Client: My target is a bacterial thioredoxin family protein: MDNKLKISTLEELEIILSSQKAVLLYFSTTSCNVGEALEPKIIALINSSFPKISFYSIDINFSPDIAAKFSAFVEPTILVFFEGKETIRKSRNISVFELQETIQRLYNLIFE

My starting design is an 83-residue minibinder: MSEEEIARIEEEAVDILVRRLGFSEREARRAFADAREATGDPRQFLEFLRALEREGLSPEKARRYVRALVRVYRRERRRARRR

Structure prediction before any mutation:
Amino acid sequence: MDNKLKISTLEELEIILSSQKAVLLYFSTTSCNVGEALEPKIIALINSSFPKISFYSIDINFSPDIAAKFSAFVEPTILVFFEGKETIRKSRNISVFELQETIQRLYNLIFE
Amino acid sequence: MSEEEIARIEEEAVDILVRRLGFSEREARRAFADAREATGDPRQFLEFLRALEREGLSPEKARRYVRALVRVYRRERRRARRR
């Protein structure tokens, strides 16, 4: 498993948000069942269409302080930060297509 | 924000914490004070509590998130005092 994509402490997150221009946080819980999980689809989207966005996952049970600070206690929750500012928030029934369109507009403004 | 508005927000927050989540009144008022001091905007704490209610979390799980947020508020106060 690549643990470089997971963060667990508020201190780690604060450094990431202050030092990286574009960050996507994926809030969920560990799952024993492998269905058509949303997380791999989001990773693929970032890698293919938004390579300047850094992806990190957060387990809301392991890191309740992070979940509480950002009110991200519903799984899944996706938060996107540009220049340290939360700009996109999607929860529950997340459409990958709608997320992509929303990110694309802001991504173009920031990186073009 | 007026003191009258803050008092109304406090009473609603305390009501959720005590009656729905099982905190003592003392714990609830302390949590509100921590939120007010850390953020300067106690409405944010009330919206957090309302969000917990809307999501239908068990009282035990909701209390866990409230305690986590209080830890965050106290951490921010300690960091502000170091320099």
């Amino acid at each position: 498993m690549d643990n470089k994509l997971k963060i667990s402490t508020l201190e780690e997150l604060e450094i990431i948000l202050s030092s990286q221009k574009a960050v996507l946080l994926y809030f969920s819980t560990t799952s024993c069942n492998v269905g058509e999980a949303l997380e791999p689809k989001i990773i693929a989207l970032i890698n293919s269409s938004f390579p300047k966005i850094s992806f990190y996952s957060i387990d809301i049970n392991f890191s309740p302080d992070i979940a509480a600070k950002f009110s991200a206690f519903v799984e899944p929750t996706i938060l996107v930060f540009f220049e340290g500012k939360e700009t996109i928030r999607k929860s529950r029934n997340i459409s990958v297509f709608e997320l992509q369109e929303t990110i694309q507009r802001l991504y173009n403004l920031i990186f073009e | 924000m007026s003191e009258e508005e803050i008092a109304r927000i406090e009473e609603e927050a305390v009501d959720i914490l005590v009656r729905r989540l099982g905190f003592s009144e003392r714990e609830a008022r302390r949590a509100f004070a921590d939120a007010r001091e850390a953020t300067g905007d106690p409405r944010q704490f009330l919206e957090f509590l309302r969000a917990l209610e809307r999501e239908g979390l068990s009282p035990e799980k909701a209390r866990r998130y409230v305690r986590a947020l209080v830890r965050v508020y106290r951490r921010e106060r300690r960091r502000a005092r170091r320099r």

How does it sit?

Consultant: All structures and binding outcomes here are computed predictions, not experimental findings. Binder Phe48, Ala51, Leu52 and Glu55 in helix 3, loop residue Leu57 and Tyr65 in helix 4 gather around Phe73 on a target loop. Further along helix 4, Ala68 and Val72 rest against the target, while Arg71, Arg75, Glu76 and Arg79 form salt bridges.

Client: Does F48Q+L52R favour binding or disfavour it?

Consultant: The prediction favours it, so this mutant becomes the template for further mutations. Both positions give up packing against target Phe73, but binder Gln48 hydrogen-bonds to target Ser71, and binder Lys61 reaches target Glu75 and the Phe73 backbone. These polar gains may outweigh losses that include the salt bridge to target Arg92.

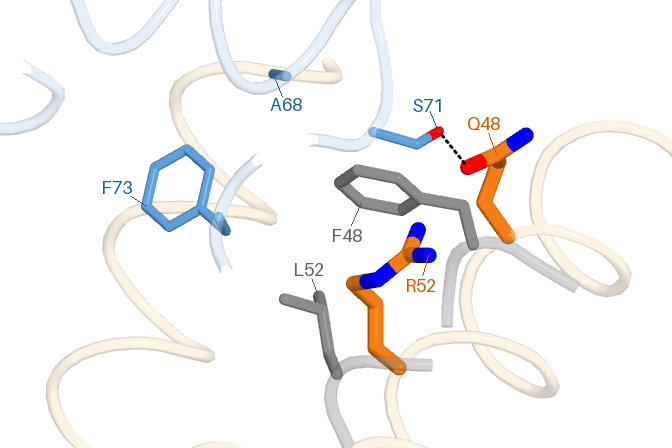
F48Q+L52R, with old side chains gray, new ones orange, and target Ala68, Ser71 and Phe73 blue. Dashes in these pictures mark polar contacts in a single prediction; some don't hold up in repeat predictions, and the text doesn't count them.

Client: Can I order P42L+A51Q+Y65F without worrying about losing binding?

Consultant: Yes, predicted binding improves, making this the template. Binder positions 42 and 51 have no stable contact before or after, and Phe65 keeps tyrosine's packing against target Ala68 and Phe73. Shedding the hydroxyl may suit that nonpolar patch, but the contacts don't explain the gain.

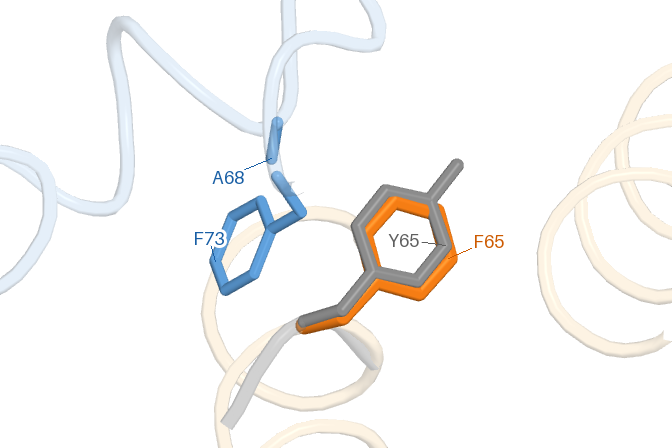
Y65F beside target Ala68 and Phe73.

Client: What would you anticipate from A68W+V72L?

Consultant: A steep decline in predicted binding. Binder Ala68 lies against target Pro64, and binder Val72 against target Asp65 and Lys69. The mutant has no reliable placement, perhaps because larger side chains hold helix 4 away.

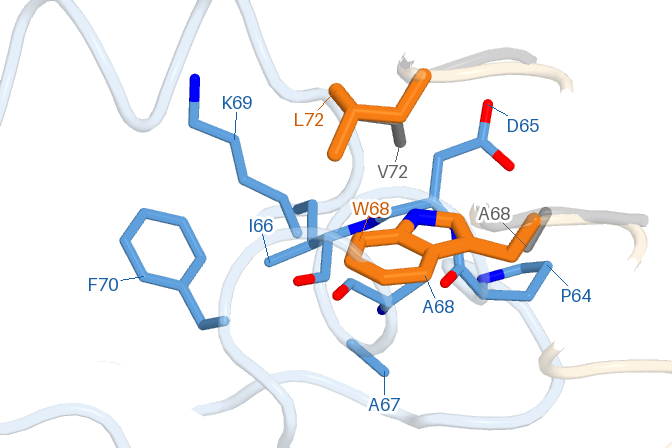
A68W+V72L overlaid on the template's pose, with target Pro64 through Phe70.

Client: Is Q48F+F65Y an upgrade over the template?

Consultant: No, it's a large predicted downgrade. Binder Phe48 trades the hydrogen bond to target Ser71 for packing on Phe73, and binder Tyr65 bonds to target Asn61, while binder Glu55 and Leu57 lose contacts. Restoring these starting residues may shift the fit around the target loop.

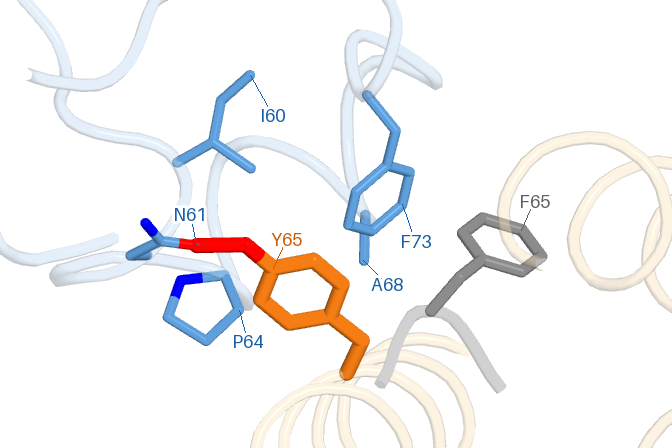
F65Y among target Ile60, Asn61, Pro64, Ala68 and Phe73.

Client: Is Q48R+L69F+R71Q better, worse or a tie?

Consultant: Much worse, as modelled, with no dependable pose. Binder Gln48's bond to target Ser71 and binder Arg71's salt bridge to target Asp65 are both at stake. Binder Leu69, which only grazes target Ala68, also grows, so the cause is unclear.

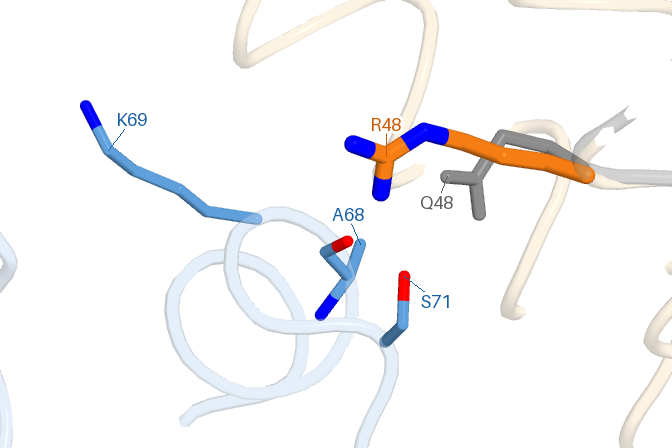
Q48R overlaid on the template's pose, near target Ala68, Lys69 and Ser71.

Client: Does E55A+K61R favour binding?

Consultant: It strongly disfavours predicted binding, and the docking becomes uncertain. Binder Glu55 touches target Val74 and Arg92, while binder Lys61 pairs with target Glu75. Alanine removes most of a side chain and arginine reshapes a charge; either could matter.

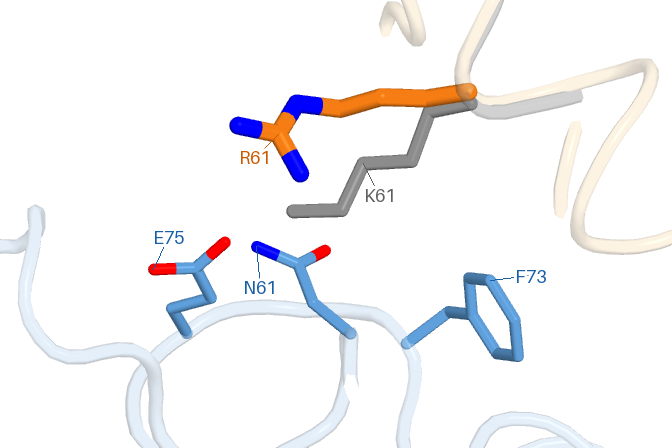
K61R overlaid on the template's pose, near target Asn61, Phe73 and Glu75.

Client: Can I safely order F65H+E76D?

Consultant: No, expect binding to drop sharply. Binder Asp76 keeps the salt bridge to target Lys69, but binder His65 retains only target Phe73, losing Ala68. A smaller, more polar ring may suit this patch poorly, though the shorter acid could contribute.

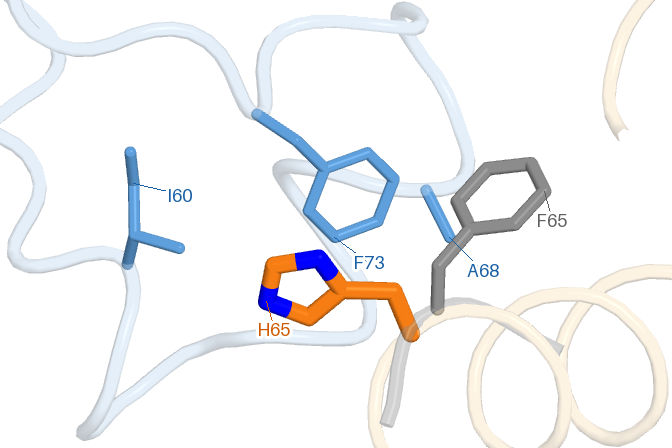
F65H beside target Ile60, Ala68 and Phe73.

Client: What if I tried Q48Y+R79T?

Consultant: I'd expect a large decline, and no convincing arrangement emerges. A bulky ring replaces the amide bonded to target Ser71, and threonine cannot reproduce binder Arg79's salt bridge to target Glu14.

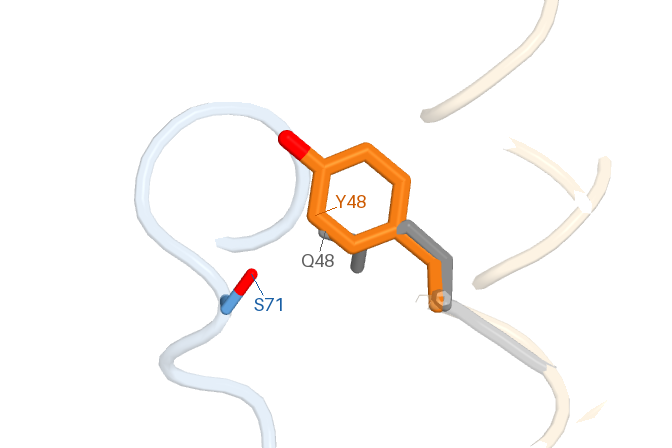
Q48Y overlaid on the template's pose, near target Ser71.

Client: Would Q48K+L57E be an upgrade?

Consultant: No, a major predicted downgrade, without a settled pose. Binder Leu57 covers target Phe73, a job ill suited to a carboxylate. Lysine replaces target Ser71's partner and may also be repelled by target Lys69.

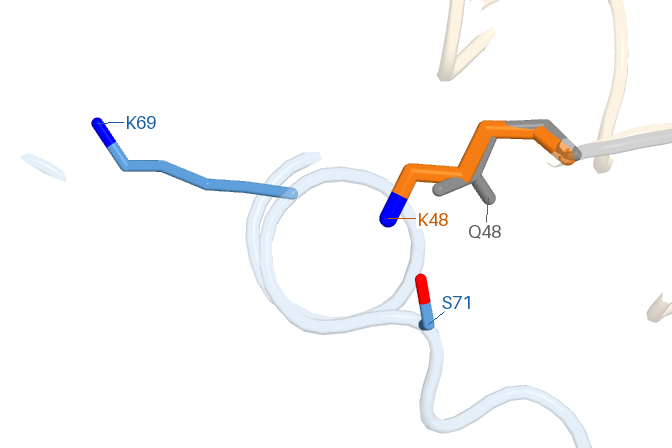
Q48K overlaid on the template's pose, near target Lys69 and Ser71.

Client: How would you tag E55Y+V72D: better, worse or tie?

Consultant: Far worse in the prediction, which cannot place it reliably. Tyrosine may not fit where binder Glu55 meets target Val74 and Arg92. Aspartate puts a negative charge where valine rests on target Asp65, inviting repulsion.

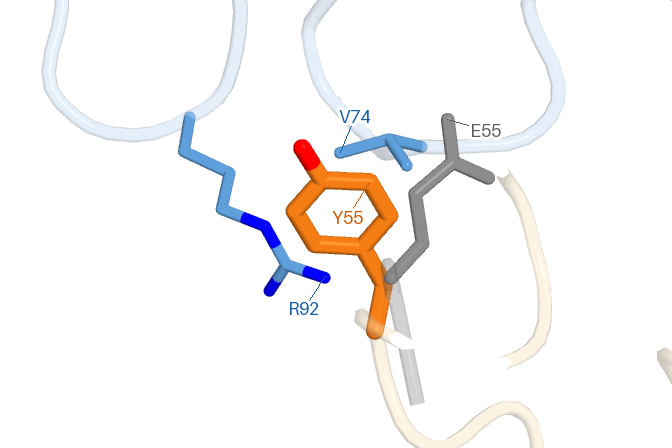
E55Y overlaid on the template's pose, near target Val74 and Arg92.

Client: Does R52Y+K61E+R75L help binding or hurt it?

Consultant: It badly hurts predicted binding. Binder Tyr52 gains packing against target Phe73, but the other mutations remove salt bridges to target Glu75, Glu11 and Glu14, and leucine only brushes target Leu10. The lost charge pairing plausibly outweighs the new contact.

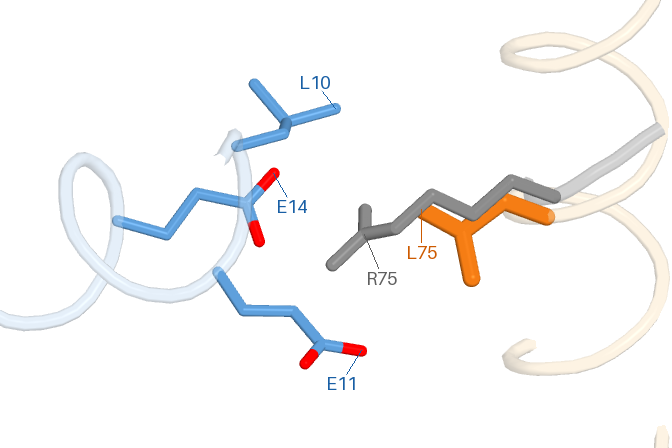
R75L beside target Leu10, Glu11 and Glu14.

Client: Can I order K61Y+R64I+E76Q without risking binding?

Consultant: No, binding is expected to fall steeply, with no trustworthy pose. These side chains cannot keep the salt bridges to target Glu75 and Lys69, or binder Arg64's hydrogen bonds to target Asn61.

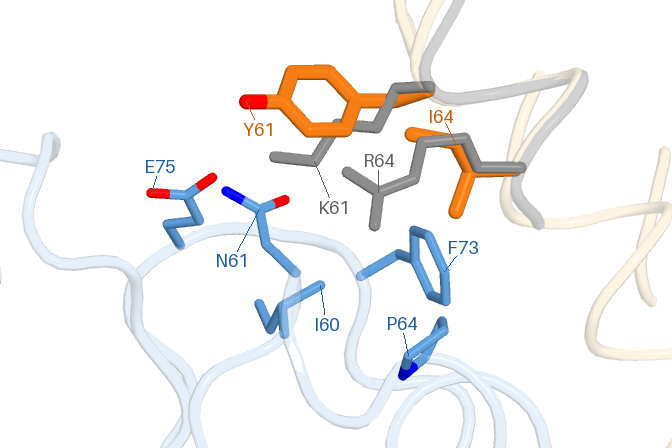
K61Y+R64I overlaid on the template's pose, near target Ile60, Asn61, Pro64, Phe73 and Glu75.

Client: What outcome would you expect for A68V+R71L?

Consultant: A large predicted decline, leaving the placement unresolved. Branched valine may crowd target Pro64 where alanine fits, and leucine cannot form arginine's salt bridge with target Asp65.

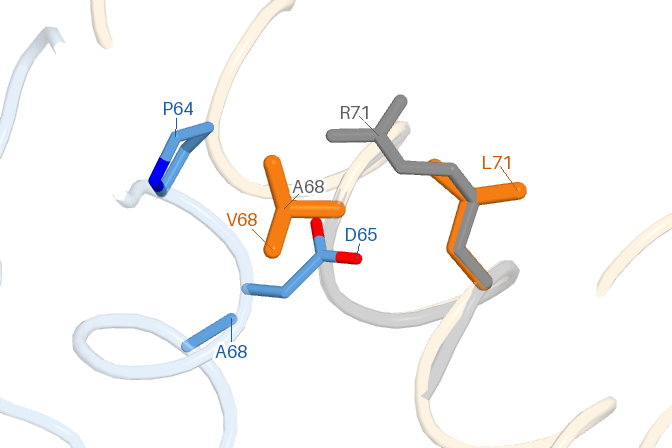
A68V+R71L overlaid on the template's pose, near target Pro64, Asp65 and Ala68.

Client: Is R52Y+L57M+K61E a step up?

Consultant: No, a long step down, as computed. Binder Tyr52 gains contact with target Phe73 and binder Met57 preserves it, yet the bonds to target Glu75 and Arg92 go. The earlier mutant sharing R52Y+K61E fares similarly, but nothing separates the ring's effect from the charge reversal's.

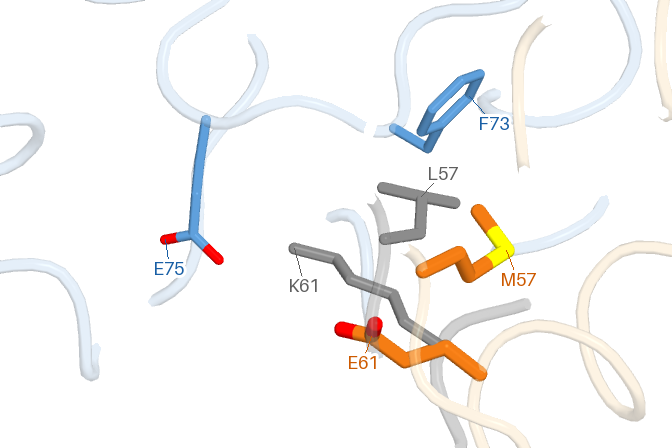
L57M+K61E beside target Phe73 and Glu75.

Client: Better, worse or tie for Q48S+L57Y?

Consultant: Much worse by prediction, with no clear binding mode. Serine may be too short to reach target Ser71, and tyrosine too large for leucine's place against target Phe73.

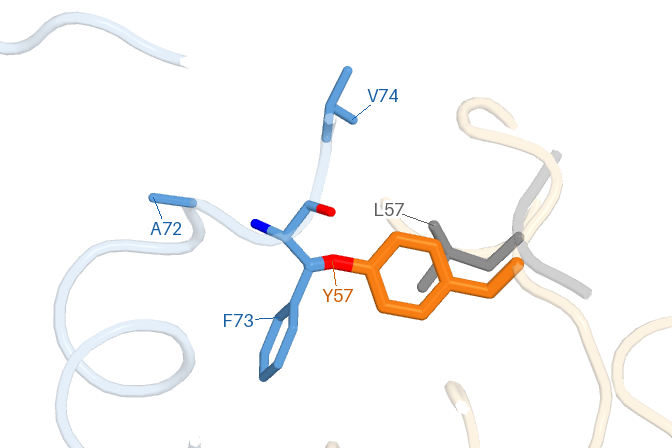
L57Y beside target Ala72, Phe73 and Val74.

Client: Does Q48M+L69M favour binding or disfavour it?

Consultant: It heavily disfavours modelled binding, and the pose is doubtful. Methionine approximates glutamine's size but lacks the amide that bonds to target Ser71. That suggests polarity matters, although binder Leu69, lightly touching target Ala68, changes too.

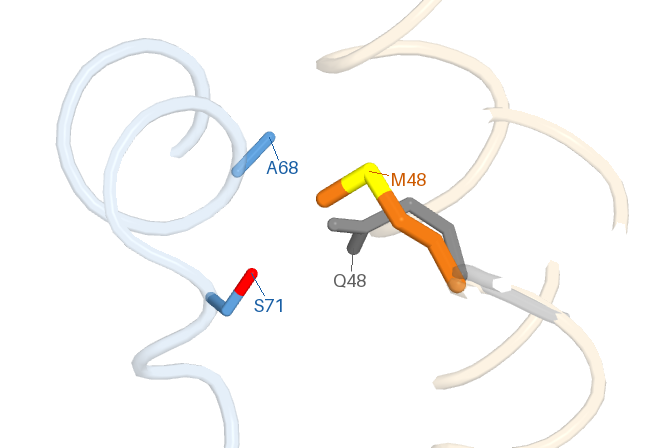
Q48M overlaid on the template's pose, near target Ala68 and Ser71.

Client: Is K61N+V72T+R75E safe to order?

Consultant: No, predicted binding drops greatly, and no firm pose results. Asparagine removes the charge paired with target Glu75, and threonine adds polarity against target Asp65 and Lys69. The new glutamate faces target Glu11 and Glu14, probably turning attraction into repulsion.

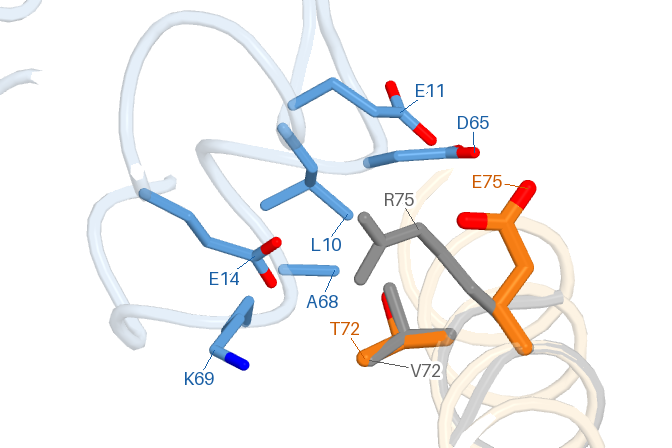
V72T+R75E overlaid on the template's pose, near target Leu10, Glu11, Glu14, Asp65, Ala68 and Lys69.

Client: What would you anticipate from R52M+E60R?

Consultant: A predicted improvement, and it becomes the template. Binder Arg52 only skims target Ser71, whereas Met52 packs against target Phe73, as binder Gln51 now does. Binder Gln48 adds a bond to target Ala68's backbone, and binder Glu55 regains its salt bridge to target Arg92, though the bridge to target Glu75 goes. Flexible, nonpolar methionine plausibly suits the ring, but binder Arg60 could contribute despite making no lasting contact.

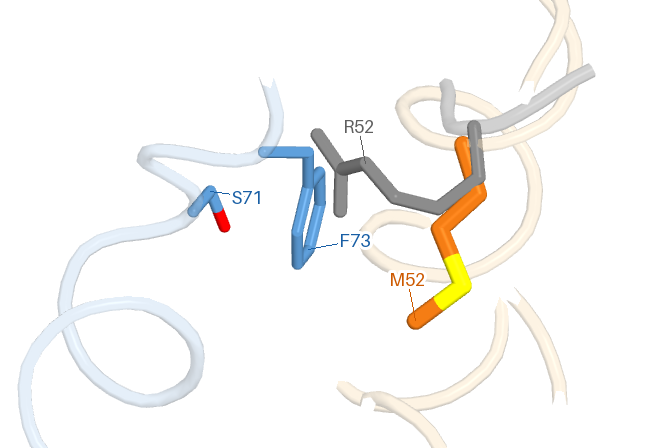
R52M beside target Ser71 and Phe73.

Client: Is M52I+R64E an upgrade over that template?

Consultant: No, it's a predicted downgrade. Binder Ile52 still meets target Phe73, but binder Glu64 loses arginine's hydrogen bonds and packing with target Asn61. That loss, or isoleucine's branching, may outweigh binder Gln51's new bonds to the target backbone.

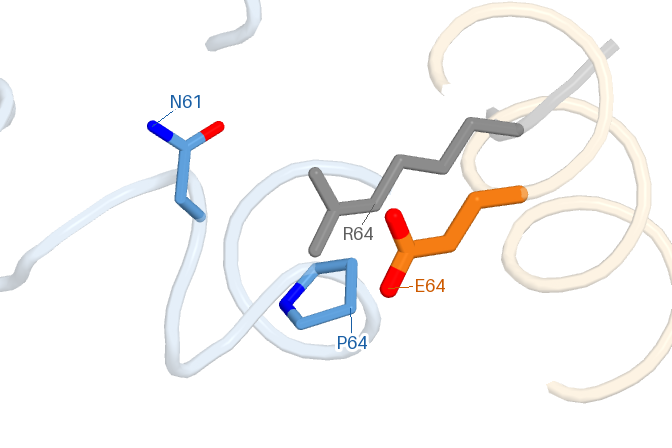
R64E beside target Asn61 and Pro64.

Client: Which design comes out best?

Consultant: The one carrying F48Q+P42L+A51Q+Y65F+L52M+E60R, with a confidently modelled interface and far better predicted binding than the start: MSEEEIARIEEEAVDILVRRLGFSEREARRAFADAREATGDLRQFLEQLRQMEREGLSPRKARRFVRALVRVYRRERRRARRR

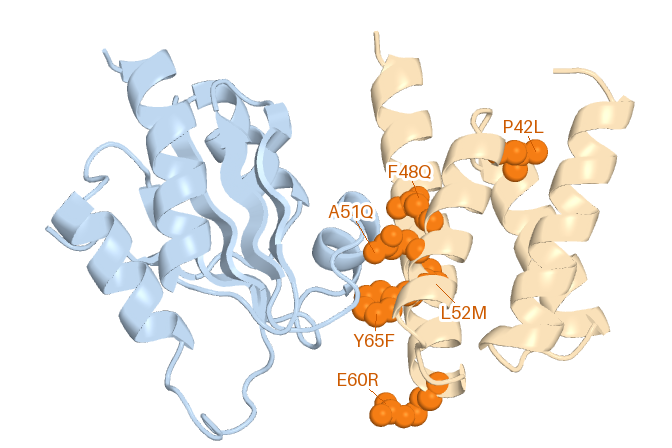
The final complex, with the target pale blue, the binder pale orange and side chains differing from the start as orange spheres.

Client: So what does this target want from a binder?

Consultant: The predictions favour a mostly nonpolar collar around target Phe73, built from binder Met52, Leu57 and Phe65, with Gln51 alongside. Polar partners flank it: binder Gln48 for target Ser71, binder Glu55 for target Arg92, and binder Arg64 for target Asn61.

Along binder helix 4, they favour compact Ala68 and Val72, plus complementary charges: Arg71 for target Asp65, Arg75 for target Glu11 and Glu14, Arg79 for target Glu14, and Glu76 for target Lys69.

In the binder, they argue against replacing Gln48, enlarging Ala68, making positions 57, 65 or 72 more polar, and removing or reversing those charges. Every mutant combines mutations, so these preferences for individual positions remain inferences.